# Antibody Fv variants modelled against MED18

The target was Mediator of RNA polymerase II transcription subunit 18 (MED18) from Arabidopsis thaliana.

Target sequence: MSMECVVQGIIETQHVEALEILLQGLCGVQRERLRVHELCLRSGPNLGVVSSEVRLLCDLDQPEPTWTVKHVGGAMRGAGADQISVLVRNMIESKVSKNALRMFYALGYKLDHELLKVGFAFHFQRTAHISVSVSSVNKMPKVHAIDEAVPVTPGMQIVDVTAPATSENYSEVAAAVSSFCEFLAPLVHLSKPSISTGVVPTAAAAAASLMSDGGGTTL

Starting Fv, numbered sequentially along each chain: VH: QVQLVQSGAEVKKPGASVKVSCKASGYTFKSYAMNWMRQAPGQGLEWMGWIGPWTGYPKYADKFQGRVTFTLDTSISTAYMELSRLRSDDTAVYYCARDDFWSDYFDYWGQGTLVTVSS VL: DVVMTQSPLSLPVTLGQPASISCRSSQSLVYRDGNTYLHWYLQKPGQSPQLLIYKVSNRDSGVPDRFSGSGSGTDFTLKISRVEAEDVGVYYCMQSTHVPYTFGQGTKLEIK

A model of the two together, with the target as the first chain:
Amino acid sequence: MSMECVVQGIIETQHVEALEILLQGLCGVQRERLRVHELCLRSGPNLGVVSSEVRLLCDLDQPEPTWTVKHVGGAMRGAGADQISVLVRNMIESKVSKNALRMFYALGYKLDHELLKVGFAFHFQRTAHISVSVSSVNKMPKVHAIDEAVPVTPGMQIVDVTAPATSENYSEVAAAVSSFCEFLAPLVHLSKPSISTGVVPTAAAAAASLMSDGGGTTL
Amino acid sequence: QVQLVQSGAEVKKPGASVKVSCKASGYTFKSYAMNWMRQAPGQGLEWMGWIGPWTGYPKYADKFQGRVTFTLDTSISTAYMELSRLRSDDTAVYYCARDDFWSDYFDYWGQGTLVTVSS
Amino acid sequence: DVVMTQSPLSLPVTLGQPASISCRSSQSLVYRDGNTYLHWYLQKPGQSPQLLIYKVSNRDSGVPDRFSGSGSGTDFTLKISRVEAEDVGVYYCMQSTHVPYTFGQGTKLEIK
Repeated sequence: MSMECVVQGIIETQHVEALEILLQGLCGVQRERLRVHELCLRSGPNLGVVSSEVRLLCDLDQPEPTWTVKHVGGAMRGAGADQISVLVRNMIESKVSKNALRMFYALGYKLDHELLKVGFAFHFQRTAHISVSVSSVNKMPKVHAIDEAVPVTPGMQIVDVTAPATSENYSEVAAAVSSFCEFLAPLVHLSKPSISTGVVPTAAAAAASLMSDGGGTTL
Repeated sequence: QVQLVQSGAEVKKPGASVKVSCKASGYTFKSYAMNWMRQAPGQGLEWMGWIGPWTGYPKYADKFQGRVTFTLDTSISTAYMELSRLRSDDTAVYYCARDDFWSDYFDYWGQGTLVTVSS
Repeated sequence: DVVMTQSPLSLPVTLGQPASISCRSSQSLVYRDGNTYLHWYLQKPGQSPQLLIYKVSNRDSGVPDRFSGSGSGTDFTLKISRVEAEDVGVYYCMQSTHVPYTFGQGTKLEIK
């Protein structure tokens, strides 16, 4: 079973350079540029009584854009969540073709909202593979108009820390992520993202909500 | 094959303590929480609390706070429940049950341990 | 604490006939992730409880399809389409949406 461990935080844009230097020291020299178009799709009633969400991620920082589908399942609850400072959730991620969007529309999914994330990422390999991204989150004034995107919260950026996990190792991966967050604590405070349903998307809506001053989440 | 095997029946006097063990096998002990329930004779089920495998921090239902202690010995995949200052109304069958961390239902239960408290 | 109320508390049924058990909660059992954490257990005579149905309507592995669960919010139902002799015992609903976890009083199913 595929899972991930997640924490998030916000940082002021003026402090991003310091965080980048720290991450470069921890991860080596392999900084990746991040430019991702994220489409959140919601199912309609013909897929059951409970709606589901699928995220399509288009990596625009490639000569030919590549697509990833991300299906986020249930998060850890109860005794497990009580013991752990990171979010642990079921997650399936696969590379797909650009035709995946048409396929989801044919299956009855509708576009709920979309975002453009722009920034950079580092990868940190110790006991777990940890990915850190620092990005501005941008909304489009018109559907799919990525060239016209504007920041949701100017002057602030989102720090996402994620690590893949399995049903056999998620507690070890969670501990590794928690330990990694301690190295970043002087510059950014990282905590569990909010869990929401309905119109509030998982990671992207949590970022927008943390950054928003009253405009609400993108729908 | 998942099994939860509990220690045998106990007879105690009021004011004493009892410690019930629950030995797990057939699964990764650290991947599940252990919950404790009790059932008084002829009565329904009552949740007593849980203990998680990583921190060992228990959660107790308010009714039992101060009298019950949950512990784990992960080296032998065993959970323990100790109830102190026993009263006659603590006479019950005590069950351990594992829960997954996502849906919080009890898929496997121990066979139960009868604790009888009588003068 | 969430109070779980079952009805009936005693359910005599003729072999081969349908049976229906109601469970009502004092608060909504819909969690903020959209799931409803309402489960059903059967305690056969002299045995520990066993899981039948989790999250309202999902049968546990090995549970016959004559058992079905339904409901939403605060009102839930367990149905047995054709009662068999092995179905005798006490049925409990349980909620785990809220801490503390709470059980219904139980419904004793008997063959007439």

All structures and rankings below came from computational prediction, and none was measured experimentally.

## Round 1: light-chain S96Q

Light-chain S96Q, in CDR-L3, ranked far lower than the starting design, which remained the baseline. The serine had hydrogen-bonded to target R77 through its backbone, whereas the glutamine variant could not be placed reliably on the target. Glutamine offers the same backbone groups, so that contact alone did not explain the drop.

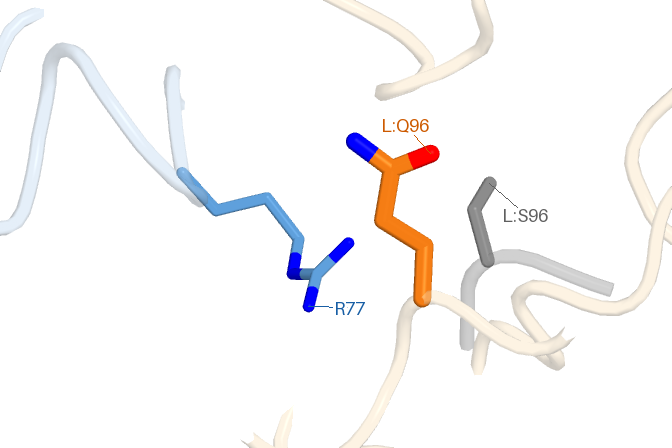
Light-chain S96Q beside target R77, with the old side chain in gray, the new one in orange and the target in blue. Dashes in these pictures mark polar contacts in a single prediction; a bond that most other predictions lack is treated as absent in the text.

## Round 2: heavy-chain W54H

The CDR-H2 mutation heavy-chain W54H was predicted to be very harmful and was discarded. Tryptophan had rested against target M76, G80, Q83, I84, Y170 and S171, and histidine gave no dependable model of the complex. The smaller ring may have surrendered that packing without supplying anything in its place.

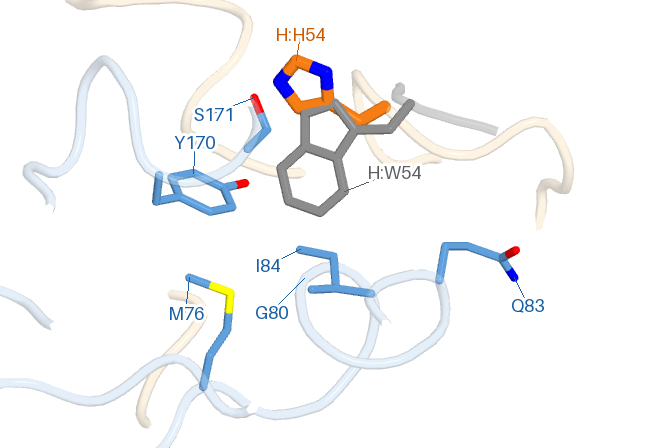
Heavy-chain W54H with target M76, G80, Q83, I84, Y170 and S171.

## Round 3: heavy-chain W54N

Heavy-chain W54N ranked far higher and became the baseline. In place of tryptophan's broad packing, asparagine hydrogen-bonded to the backbone of target S167, E168 and S171. It also bonded to the target S171 side chain and still lay against Y170. Elsewhere, heavy-chain T28 met target E168, heavy-chain S31 bonded to target S167, and heavy-chain T55 settled against target I84.

This stretch of the target passes from a loop into a helix, where backbone groups often lack partners. A short amide probably reached them with a geometry that neither ring could match.

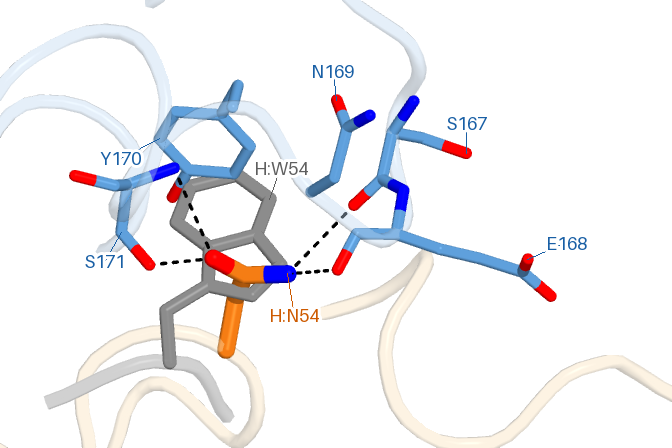
Heavy-chain W54N near target S167 to S171, with the previous binder superimposed on the new pose.

## Round 4: heavy-chain T55D

With heavy-chain T55D, in CDR-H2, the design ranked far lower, and threonine was retained. It had contacted target I84, while the aspartate variant had no trustworthy placement. A charge beside that hydrophobic side chain may have been costly to desolvate.

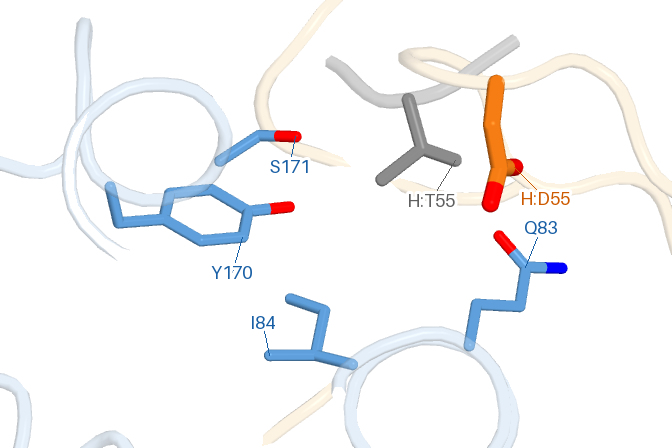
Heavy-chain T55D with target Q83, I84, Y170 and S171.

## Round 5: light-chain R32T

Light-chain R32T, in CDR-L1, was predicted to be harmless but brought no gain, so the baseline stood. Arginine had only grazed target I195 and S196, and threonine brushed the same loop, including T197. Exchanging one marginal contact for another was consistent with the unchanged rank, although the backbone of heavy-chain N54 lost its bond to target S171.

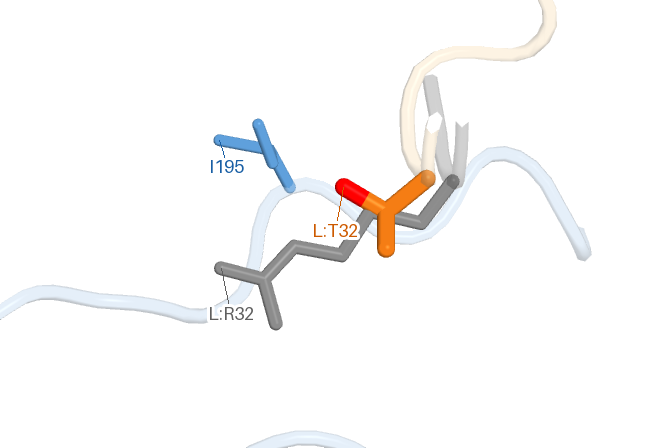
Light-chain R32T beside target I195.

## Round 6: light-chain R32E

Light-chain R32E ranked slightly higher and was carried forward. Where arginine had skimmed the loop, glutamate lay against target I195 and formed a main-chain hydrogen bond with the backbone of target T197. Arginine had made that same bond in the starting design, so the small gain may have reflected closer seating of the loop more than a need for negative charge.

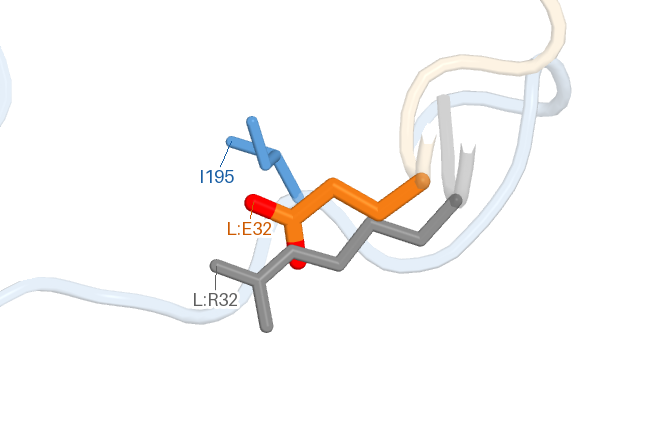
Light-chain R32E beside target I195.

## Round 7: heavy-chain G52D

Heavy-chain G52D, in CDR-H2, was predicted to be harmful and was not kept. Glycine had made no consistent contact, whereas aspartate touched target A79 and hydrogen-bonded to target Y170. However, heavy-chain N54 lost its bonds to the target's S167 and E168 backbone and one to the S171 side chain. That disruption appeared to outweigh the gains, which included extra CDR-H3 packing against target R77 and V88.

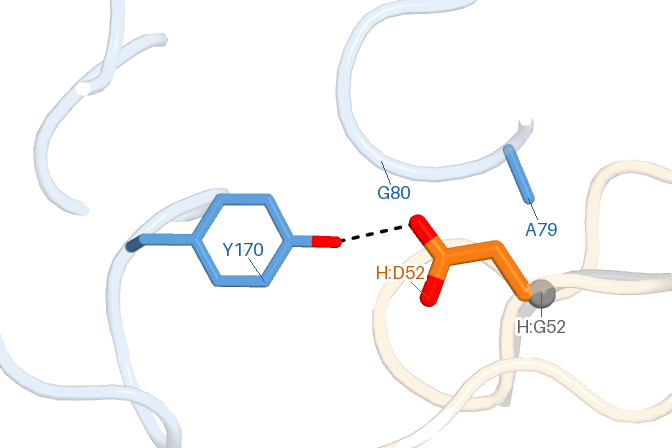
Heavy-chain G52D with target A79, G80 and Y170.

## Round 8: heavy-chain G52H

Heavy-chain G52H ranked lower, leaving glycine in the baseline. Unlike glycine, histidine engaged the target, bonding to Y170 and the backbone of A79 and G80 while pressing against G80 and Y170. Meanwhile, heavy-chain N54 lost bonds to the target's E168 backbone and S171 side chain, and heavy-chain T55 left target I84. As with aspartate, the new contacts seemed to come at the expense of the neighbouring network.

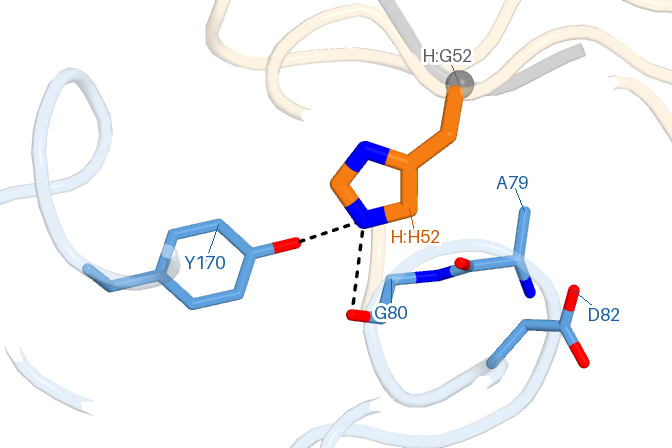
Heavy-chain G52H with target A79, G80, D82 and Y170.

## Round 9: light-chain Y31K

The CDR-L1 mutation light-chain Y31K ranked far lower and was rejected. Tyrosine had lain against target R77, and with lysine the arrangement of the complex was uncertain. An aromatic ring is a favorable partner for a guanidinium group, so a positive charge here plausibly replaced attraction with repulsion.

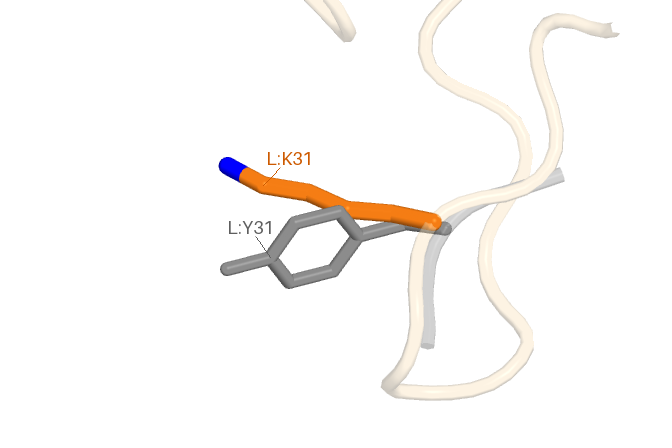
Light-chain Y31K, with the previous binder superimposed on the new pose and no target residue near enough to be drawn.

## Round 10: heavy-chain W102T

Heavy-chain W102T, in CDR-H3, was predicted to be strongly harmful, and tryptophan stayed. Its ring had covered target M3, G74, A75, M76, R89 and N90, while threonine yielded no reliable complex. Lost packing may have contributed, but the contacts could not establish the cause.

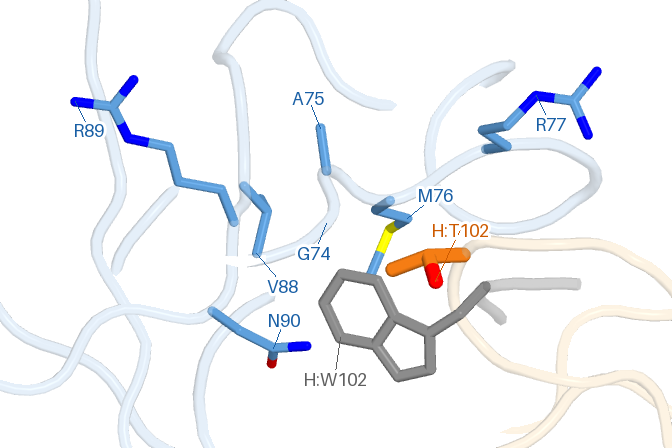
Heavy-chain W102T with target G74 to R77 and V88 to N90.

## Round 11: heavy-chain G52N

Heavy-chain G52N was predicted to be helpful and joined the baseline. Where glycine had offered no lasting contact, asparagine hydrogen-bonded to target Y170 and the backbone of target A79. Heavy-chain S31 gained packing against target S167, and heavy-chain T55 lost its contact with target I84.

Aspartate and histidine had also bonded to target Y170, but only asparagine left the bonds of heavy-chain N54 intact. A compact, neutral amide therefore seemed able to occupy this space without disturbing its neighbour.

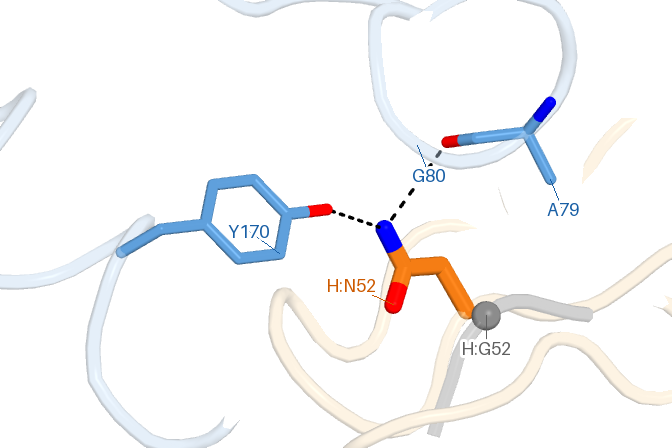
Heavy-chain G52N with target A79, G80 and Y170.

## Round 12: heavy-chain W102E

Heavy-chain W102E ranked about level with the baseline and was not adopted. Glutamate gave up most of tryptophan's packing but still touched target G74, bonding to its backbone and to target N90. Heavy-chain S31, N54 and D104 added contacts with target E168, S171 and R77, respectively. Together these interactions may have offset the missing ring.

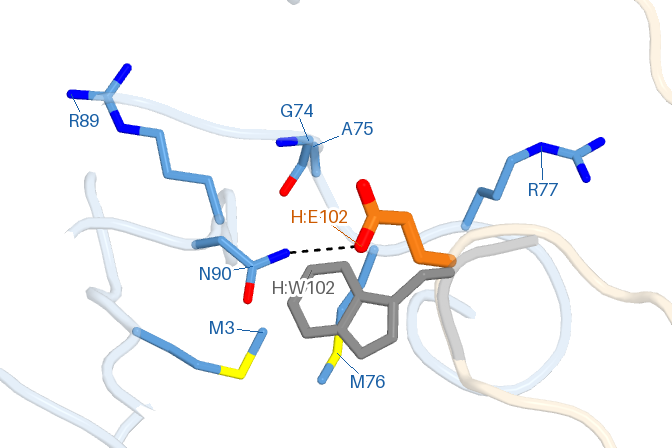
Heavy-chain W102E with target M3, G74 to R77, R89 and N90.

## Round 13: heavy-chain W102V

Heavy-chain W102V was predicted to be harmless, with no advantage, and the baseline kept tryptophan. Valine preserved packing against target G74, A75 and M76 but not M3, R89 or N90. Heavy-chain S31 and D104 gained contacts with target E168 and R77, respectively, as did light-chain D33 with target I195.

Valine and threonine are similar in size, so lost bulk alone could not account for round 10. Threonine's hydroxyl may have been poorly placed, or heavy-chain N52, absent in that round, may have made the interface more tolerant.

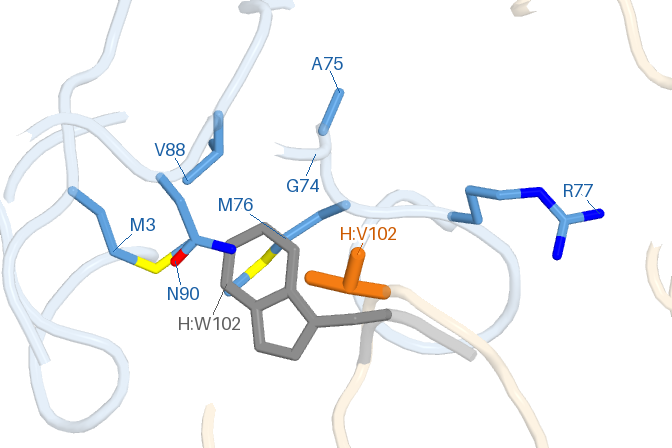
Heavy-chain W102V with target M3, G74 to R77, V88 and N90.

## Round 14: light-chain S96E

Light-chain S96E left the rank essentially unchanged and was not carried forward. Glutamate kept serine's backbone bond to target R77. Heavy-chain D104 lost its salt bridge to that arginine while heavy-chain S103 gained hydrogen bonds to it, and heavy-chain W102 traded contact with target R89 for a bond to the target G74 backbone. These changes apparently balanced out. The contrast with glutamine could have reflected either the negative charge near target R77 or the different baseline.

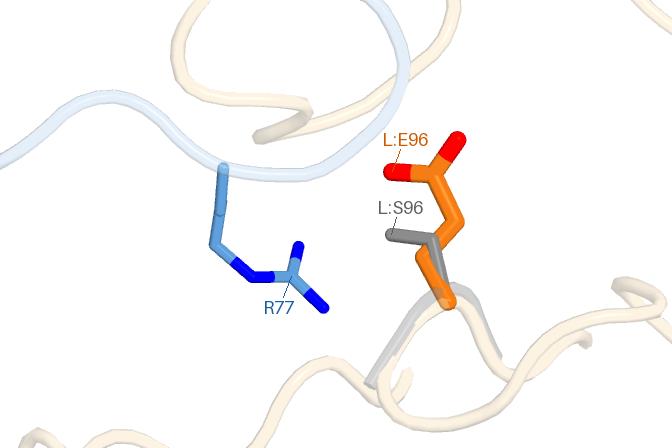
Light-chain S96E beside target R77.

## Final design and predicted preferences

The best design was that of round 11, which combined heavy-chain G52N and W54N with light-chain R32E and ranked far higher than the start.

Final sequence: VH: QVQLVQSGAEVKKPGASVKVSCKASGYTFKSYAMNWMRQAPGQGLEWMGWINPNTGYPKYADKFQGRVTFTLDTSISTAYMELSRLRSDDTAVYYCARDDFWSDYFDYWGQGTLVTVSS VL: DVVMTQSPLSLPVTLGQPASISCRSSQSLVYEDGNTYLHWYLQKPGQSPQLLIYKVSNRDSGVPDRFSGSGSGTDFTLKISRVEAEDVGVYYCMQSTHVPYTFGQGTKLEIK

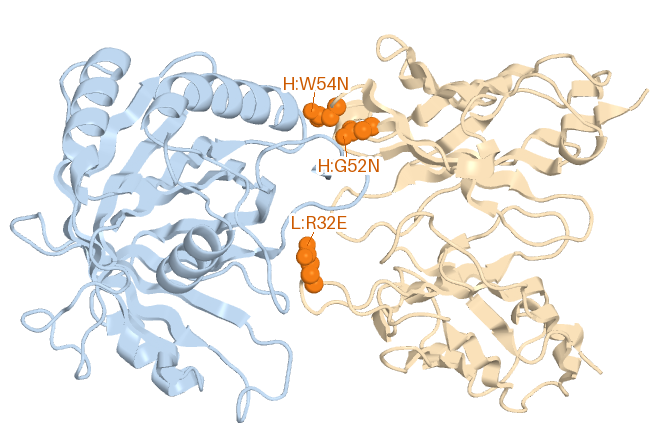
The final complex, with the target in pale blue, the binder in pale orange and side chains that differ from the start as orange spheres.

The predictions favored short, neutral amides at heavy-chain positions 52 and 54, the former bonding to target A79 and Y170 and the latter to target S167, E168 and S171. Target R77 formed the other centre of the modelled interface. It was flanked by the aromatic light-chain Y31 and Y37, paired with the acidic heavy-chain D104, and held by the backbones of heavy-chain F101 and light-chain S96 and T97.

Glutamate was slightly preferred at light-chain position 32. With both asparagines present, heavy-chain position 102 accepted tryptophan, valine or glutamate, and light-chain position 96 accepted serine or glutamate.

On the baselines where they were tried, the predictions disfavored heavy-chain D52, H52, H54, D55 and T102, and light-chain K31 and Q96. More broadly, they suggested avoiding positive charge beside target R77, and any added contact that costs heavy-chain N54 its hydrogen bonds to the target backbone.